Shaping a minibinder against arsenate reductase ArsC

The target is the bacterial arsenate reductase ArsC, with this sequence: MAKLLFLCIENANRTQMAEAFAKIYGGDHVEVYSAGINPVEAVNPVAVEAMKELGYDISEQLPTFINELPDVEFDYVVNMGIGYEYTSIPAKNRLEWDLPNPKELDLKEYRKVRDLIEGNVKILVNKLEPAKD

The minibinder starts from this sequence: SSEPMKIARKAFFKYRKRMQSGENPKEVIEELFKELKEKLPEFNDFFDEMEKEFNDLVEEYGDDDSPKFNKKLYQFFGILAKKALRLIKKNQ

This is the structural model for those sequences.
């Protein structure tokens, strides 16, 4: 089972949507985490609405501080907006996804960022699927 | 979101900020349990179970204010927060 971590500053927007998509597309083959270096109180309501349009409820997902993560080596750590290379968390592979920060965007523009994240997550989890047989 | 869910989120956010500001994580988590039990008494059976786990962790490390102990306390905080919100969601 591959362990995935999505990182940003607040853990309220991009990383929450990425966590949800990774759980959806990766299923039982992935163990998914997200965290922030300075997490806020709750998932952004616009992210909740954008995901609800696709049939997914993320309203009860919780922003998490990086120091609250388990002591494990992740198979992938994906930096989605810290703005610099973050290497304090052990990882086999590190990715930098240069996706727009949707924090202050209206829903129309927010959907575009959501769809970019979905595409990137699908590619990532497809790499992690176990071989047939 | 339900009123208990909002109360829990606010509590976990407030106490997380106190730890991040440099307050002792053990003392912060002790105070967190007091506030959770006061504001969310309907979940006290769960909080009592988690407090037992917390006390076991504290006993394992003693009064060692080490980076390793503090890391375990942060990890415990994260587990507590996620389990609490899952429980509250199930009871909505």
């Amino acid at each position: 089972m591959a362990k995935l971590l999505f990182l940003c500053i607040e853990n309220a927007n991009r990383t929450q949507m990425a966590e949800a998509f990774a759980k959806i597309y990766g299923g039982d083959h992935v163990e998914v985490y997200s965290a922030g270096i300075n997490p806020v109180e709750a998932v952004n309501p616009v992210a909740v609405e954008a995901m609800k349009e696709l049939g997914y409820d993320i309203s009860e997902q919780l922003p998490t501080f990086i120091n609250e993560l388990p002591d494990v080596e992740f198979d992938y750590v994906v930096n989605m907006g810290i703005g610099y290379e973050y290497t304090s968390i052990p990882a086999k592979n590190r990715l930098e996804w240069d996706l727009p920060n949707p924090k202050e965007l209206d829903l129309k523009e927010y959907r575009k960022v959501r769809d970019l994240i979905e595409g990137n997550v699908k590619i990532l989890v497809n790499k992690l699927e176990p071989a047939k047989d | 979101s339900s009123e208990p869910m909002k109360i829990a989120r606010k509590a976990f956010f407030k106490y997380r900020k106190r730890m991040q500001s440099g307050e002792n994580p053990k003392e912060v988590i002790e105070e967190l349990f007091k506030e959770l039990k006061e504001k969310l008494p309907e979940f006290n059976d769960f909080f009592d179970e988690m407090e037992k786990e917390f006390n076991d962790l504290v006993e394992e490390y003693g009064d060692d204010d080490s980076p390793k102990f503090n890391k375990k306390l942060y990890q415990f905080f994260g587990i507590l927060a996620k389990k609490a919100l899952r429980l509250i969601k199930k009871n909505q």

All structures and effects described here come from computation, and none from experiment.

Does glutamate in place of the binder's Ala81 help or hurt? It hurts badly, the prediction says. Alanine, in helix 4, only grazes the target's Leu62. Glutamate rests against that leucine but brings negative charge close to the target's Glu68, and the binder's Arg16 and Phe77 lose contacts. Repulsion and crowding are plausible causes. The starting design remains the template, the best design so far, on which each step builds.

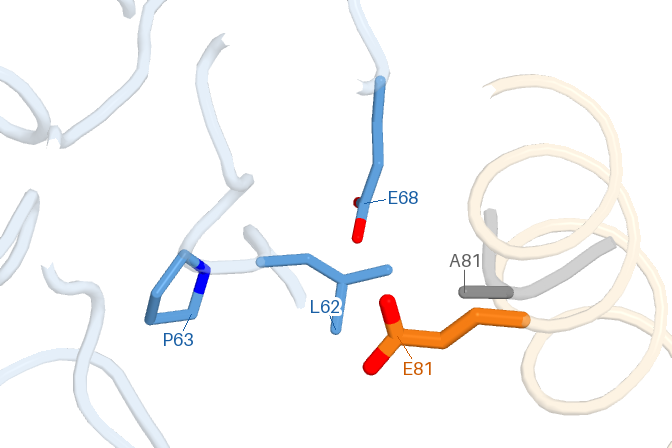
Glutamate in place of Ala81 near the target's Leu62 and Glu68, with the old side chain gray, the new one orange and target residues blue. Only one of the repeated predictions is pictured each time, with dashes for its possible hydrogen bonds; the text counts only contacts that most of the models share.

Were the binder to carry isoleucine in place of Leu85, how would it fare? Likely better than the template. Both side chains lie against the target's Leu62 from helix 4. Elsewhere, the binder's Arg9 gains contact with Leu62, while its Lys71 stops resting against the target's Asp71. Isoleucine branches closer to the backbone and may fit this nonpolar spot more snugly. The replacement joins the template.

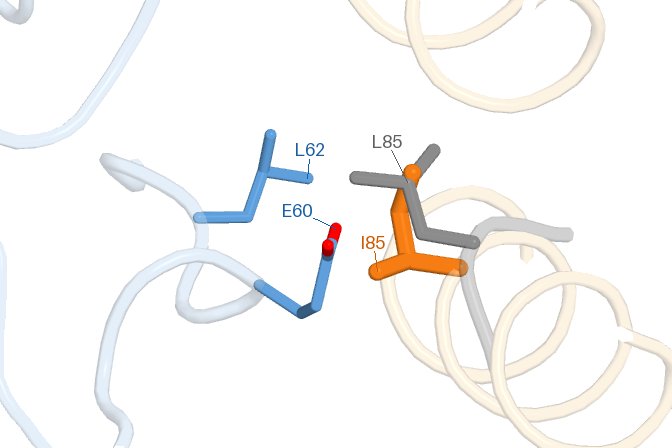
Isoleucine in place of Leu85, with the target's Glu60 and Leu62.

Is histidine in place of the binder's Tyr74 a gain-of-affinity replacement? No, predicted affinity is about unchanged. Tyrosine, in helix 4, meets the target's Phe65 and Asn67, whereas the smaller ring keeps only Asn67. The contact with Phe65 seems dispensable from this position. The template keeps tyrosine.

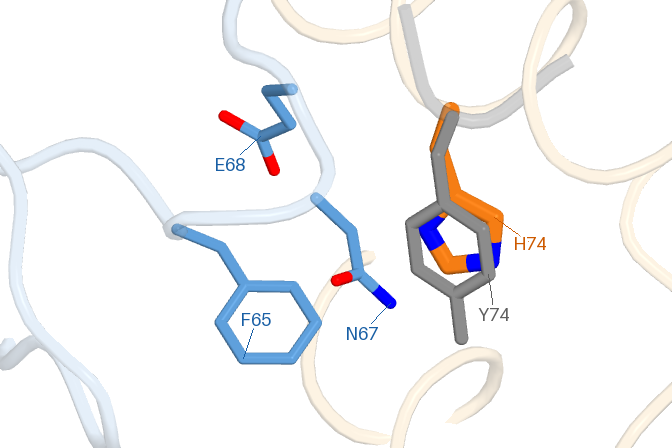
Histidine in place of Tyr74, with the target's Phe65, Asn67 and Glu68.

Could proline in place of Arg9 give the binder a tighter hold? No, the modelled hold stays similar. Arginine, in helix 1, forms a salt bridge with the target's Glu60 and leans on Leu62, while proline only skims Glu41 and Leu62. The binder's Lys89 gains a hydrogen bond to the target's Ser59, but this recurs in many unrelated steps and is doubtful as compensation. Arg9 stays, though it appears to contribute little.

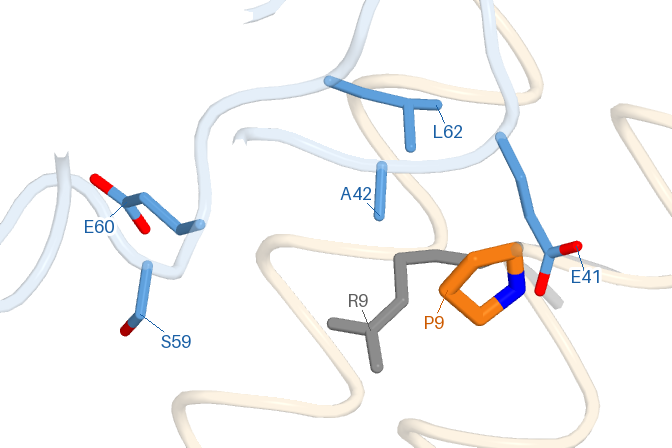
Proline in place of Arg9, with the target's Glu41, Ser59, Glu60 and Leu62.

What binding outcome is expected from tryptophan in place of the binder's Gln75? One comparable to the template's. Glutamine, in helix 4, hydrogen-bonds to the backbone of the target's Leu69. Tryptophan gives that up and settles against Pro70, perhaps an even trade of polar for nonpolar contact. Glutamine is retained.

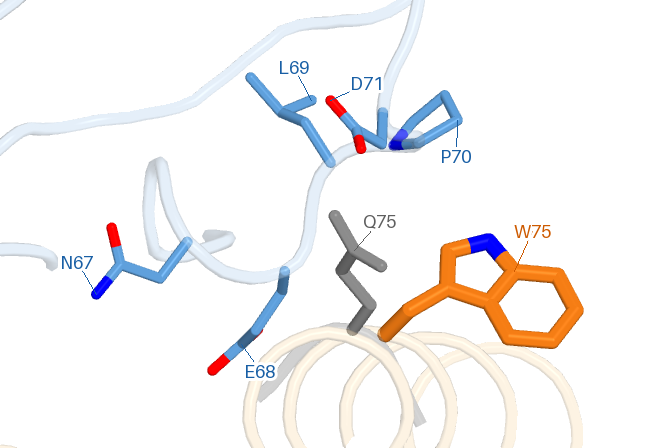
Tryptophan in place of Gln75, with the target's Leu69, Pro70 and Asp71.

Does lysine in place of the binder's Arg16 help or hurt? It is predicted to hurt a great deal. From helix 1, arginine hydrogen-bonds to the backbone of the target's Pro63, lies against Phe65 and forms a salt bridge with Glu68. Lysine does all of this too, so the contacts alone do not explain the drop. Arginine's broad, flat tip may bridge these partners with better geometry. The template is unchanged.

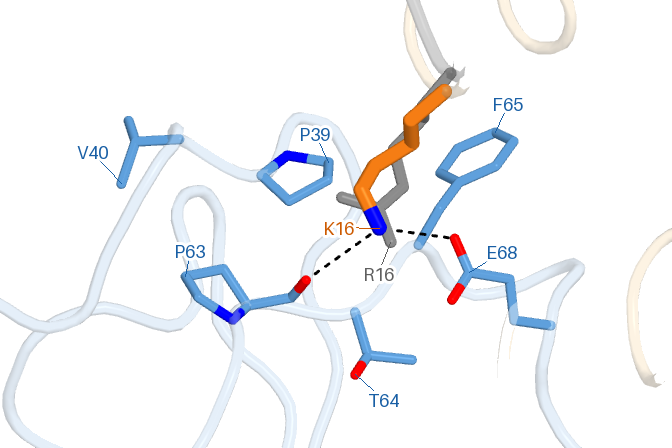
Lysine in place of Arg16, with the target's Pro63, Phe65 and Glu68.

With histidine in place of Phe13, how would the binder fare? Probably on par with the template. Either ring, projecting from helix 1, covers the target's Val40 and Glu41, which suggests that this patch accepts a more polar ring. Phenylalanine stays.

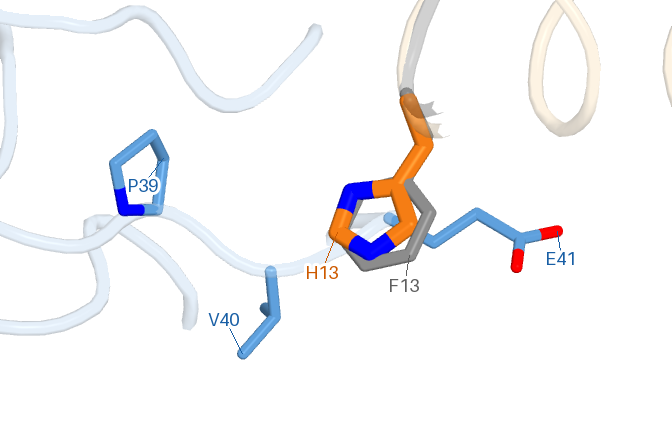
Histidine in place of Phe13, with the target's Val40 and Glu41.

Does glutamine in place of the binder's Arg16 raise affinity? No, it sharply reduces predicted affinity. Glutamine preserves the contacts with the target's Pro63 backbone and Phe65, but the salt bridge to Glu68 becomes a neutral hydrogen bond, and the binder's Tyr74 parts from Phe65. Lost charge may contribute, although lysine shows that charge is not enough. Arginine is kept.

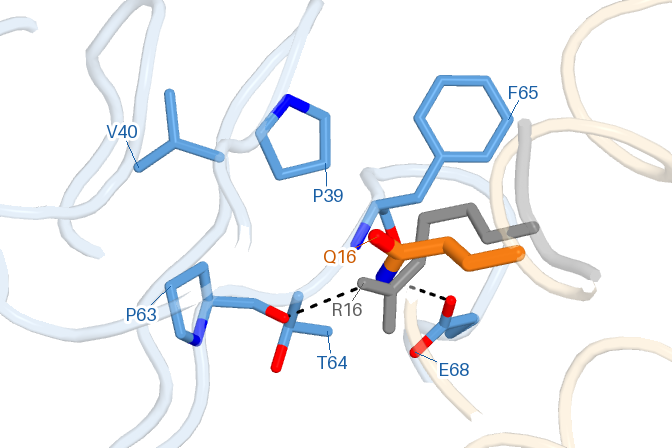
Glutamine in place of Arg16, with the target's Pro63, Phe65 and Glu68.

Could tryptophan in place of Gln20 tighten the binder's grip? No, a looser grip is predicted. Glutamine, in helix 1, rests on the target's Phe65. Tryptophan reaches Asn38 as well, but the binder's Tyr74 loses touch with Phe65. The large, rigid ring may be awkward to accommodate here, and it is not adopted.

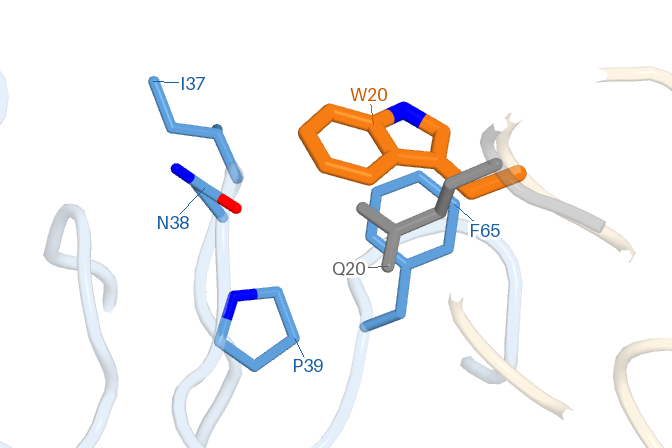
Tryptophan in place of Gln20, with the target's Asn38 and Phe65.

What is expected of threonine in place of the binder's Ser1? Binding much like the template's. Serine, on the loop that begins the chain, just brushes the target's Glu60, and threonine makes no lasting contact. There seems to be little to lose here, and serine remains.

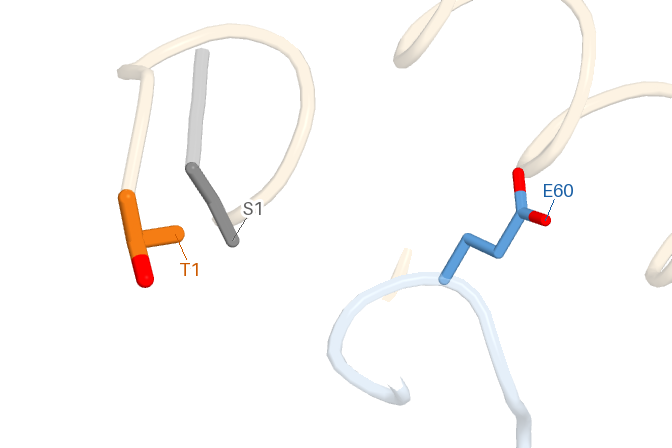
Threonine in place of Ser1, with the target's Glu60.

Does serine in place of the binder's Lys10 help or hurt? Neither, according to the prediction. Both residues make only glancing contact from helix 1 with the target's Glu41, so lysine's positive charge apparently adds little. The template stands.

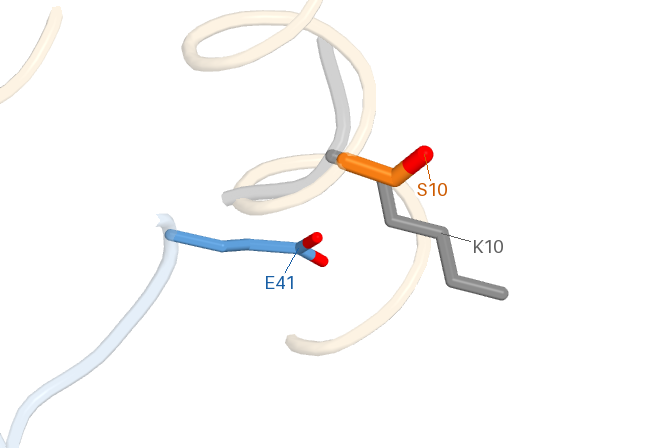
Serine in place of Lys10, with the target's Glu41.

Were the binder to carry lysine in place of Gln20, how would it compare? It would likely match the template. Lysine keeps the contact with the target's Phe65 and adds hydrogen bonds to Asn38 and the backbone of Ile37. However, the binder's Lys17 loses its own bond to Asn38, so the changes may cancel. This replacement is left behind.

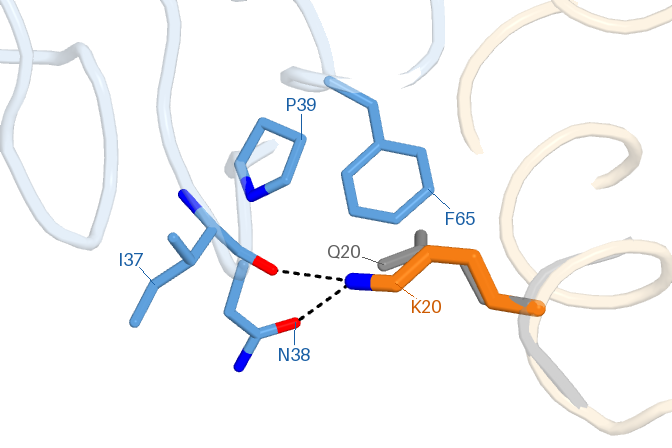
Lysine in place of Gln20, with the target's Ile37, Asn38 and Phe65.

Is glutamate in place of the binder's Lys82 a gain-of-affinity replacement? No, computed affinity falls. Lysine, in helix 4, lightly touches the target's Thr64, while glutamate finds no stable partner, and the binder's Gln75 loses its bond to the target's Leu69 backbone. Reversing the charge may be unfavorable opposite a surface rich in acidic residues. Lysine stays.

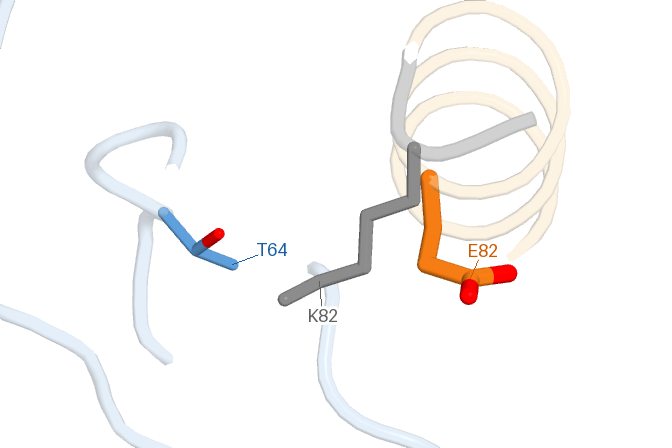
Glutamate in place of Lys82, with the target's Thr64.

Could glutamate in place of Arg16 give the binder a firmer hold? No, the predicted hold is far weaker. The binder cannot be placed reliably on the target, so no new contacts can be described. An acid where arginine paired with the target's Glu68 would presumably be repelled. The template keeps arginine.

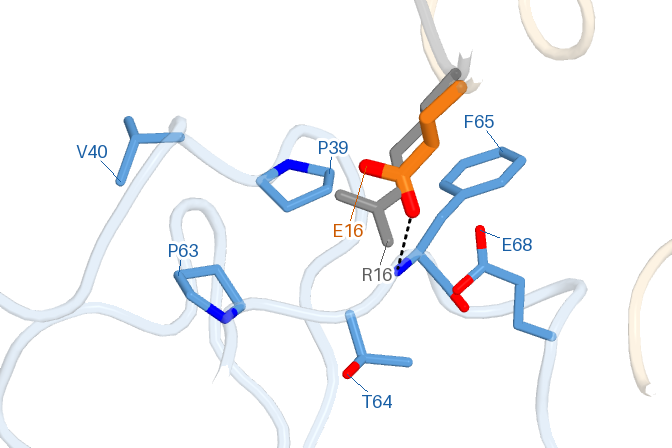
Glutamate in place of Arg16, with the target's Pro63, Phe65 and Glu68.

What outcome is expected from asparagine in place of the binder's Ser1? Binding comparable to the template's. Like threonine, asparagine gives up the faint contact with the target's Glu60 and finds no regular partner, which suggests that this end of the chain matters little. Serine is retained.

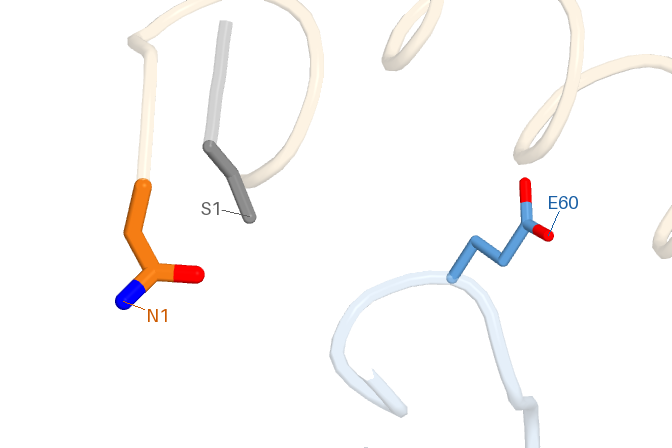
Asparagine in place of Ser1, with the target's Glu60.

Does methionine in place of the binder's Gln20 help or hurt? It helps, by prediction. Glutamine lies against the target's Phe65, whereas methionine spans both Phe65 and Pro39. A flexible, nonpolar chain may mold to these rings better than bulky tryptophan or charged lysine. The design improves even though the binder's Arg86 now sits near the target's like-charged Lys23. Methionine joins isoleucine in the template.

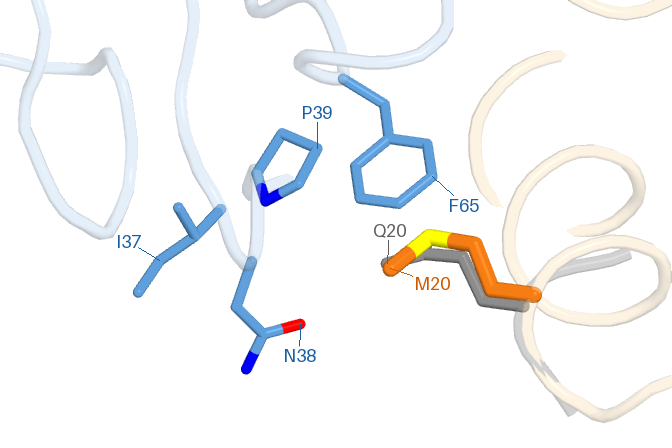
Methionine in place of Gln20, with the target's Pro39 and Phe65.

How would the binder fare with threonine in place of Arg16? Likely far worse than the updated template, in which arginine still engages the target's Pro63 backbone and Glu68. No trustworthy bound arrangement emerges with threonine, which is uncharged and probably too short to bridge those partners. Arginine remains.

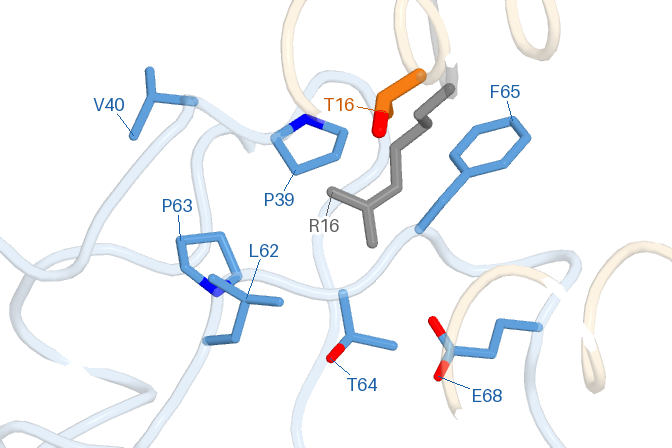
Threonine in place of Arg16, with the target's Pro63, Phe65 and Glu68.

Does methionine in place of the binder's Arg16 improve affinity? No, predicted affinity drops steeply. Methionine nestles against the target's Pro39 and Phe65 but offers neither the hydrogen bond to Pro63 nor the salt bridge to Glu68. The binder's Gln75 also loses a bond to the target's Asp71. Nonpolar contact apparently cannot stand in for arginine's polar links, and the template is unchanged.

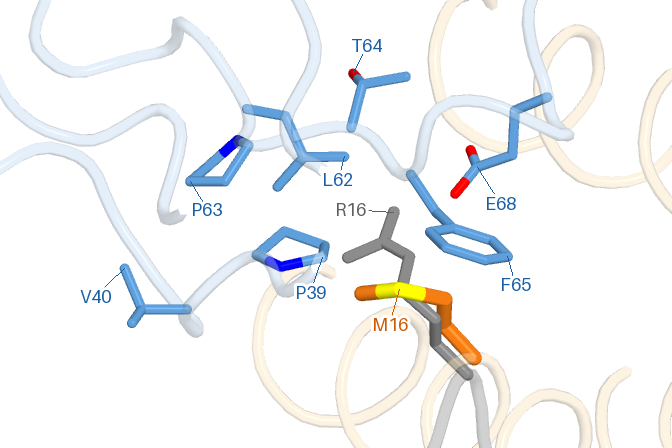
Methionine in place of Arg16, with the target's Pro39, Pro63, Phe65 and Glu68.

The best design overall carries isoleucine in place of Leu85 and methionine in place of Gln20. It is predicted to bind better than the starting design, with a confidently modelled interface, and has this sequence: SSEPMKIARKAFFKYRKRMMSGENPKEVIEELFKELKEKLPEFNDFFDEMEKEFNDLVEEYGDDDSPKFNKKLYQFFGILAKKAIRLIKKNQ

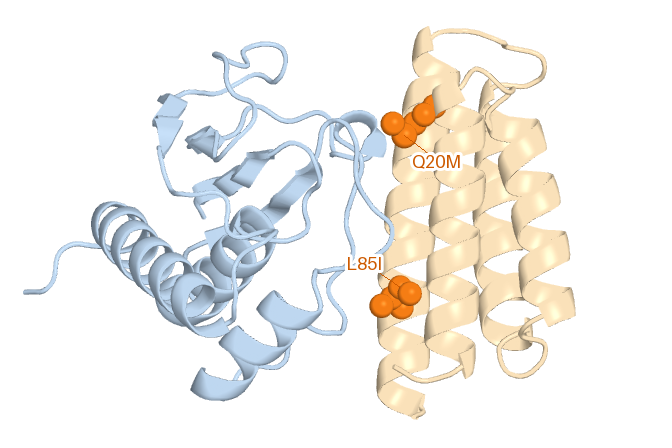
The final complex, with the target pale blue, the binder pale orange and the side chains that differ from the start as orange spheres.

What, then, does this target want from a binder? Above all, the predictions favor arginine at binder position 16, linking the target's Pro63 backbone and Glu68. Every alternative tried there, even lysine, does far worse. They also favor well-fitted nonpolar side chains: methionine at 20 against the target's Pro39 and Phe65, and isoleucine at 85 against its Leu62 and Glu60.

Rings at binder positions 13 and 74 cover the target's Val40 and Asn67 respectively, and histidine serves about as well at either. Position 75 accepts a hydrogen-bonding glutamine or a tryptophan, and positions 1, 9 and 10 tolerate the replacements tried. The binder's Lys17, Phe77 and Lys89 also make contacts but are untested. The predictions argue against bulky tryptophan at 20 and against glutamate at 16, 81 or 82, on a binder face that meets the target's acidic Glu68.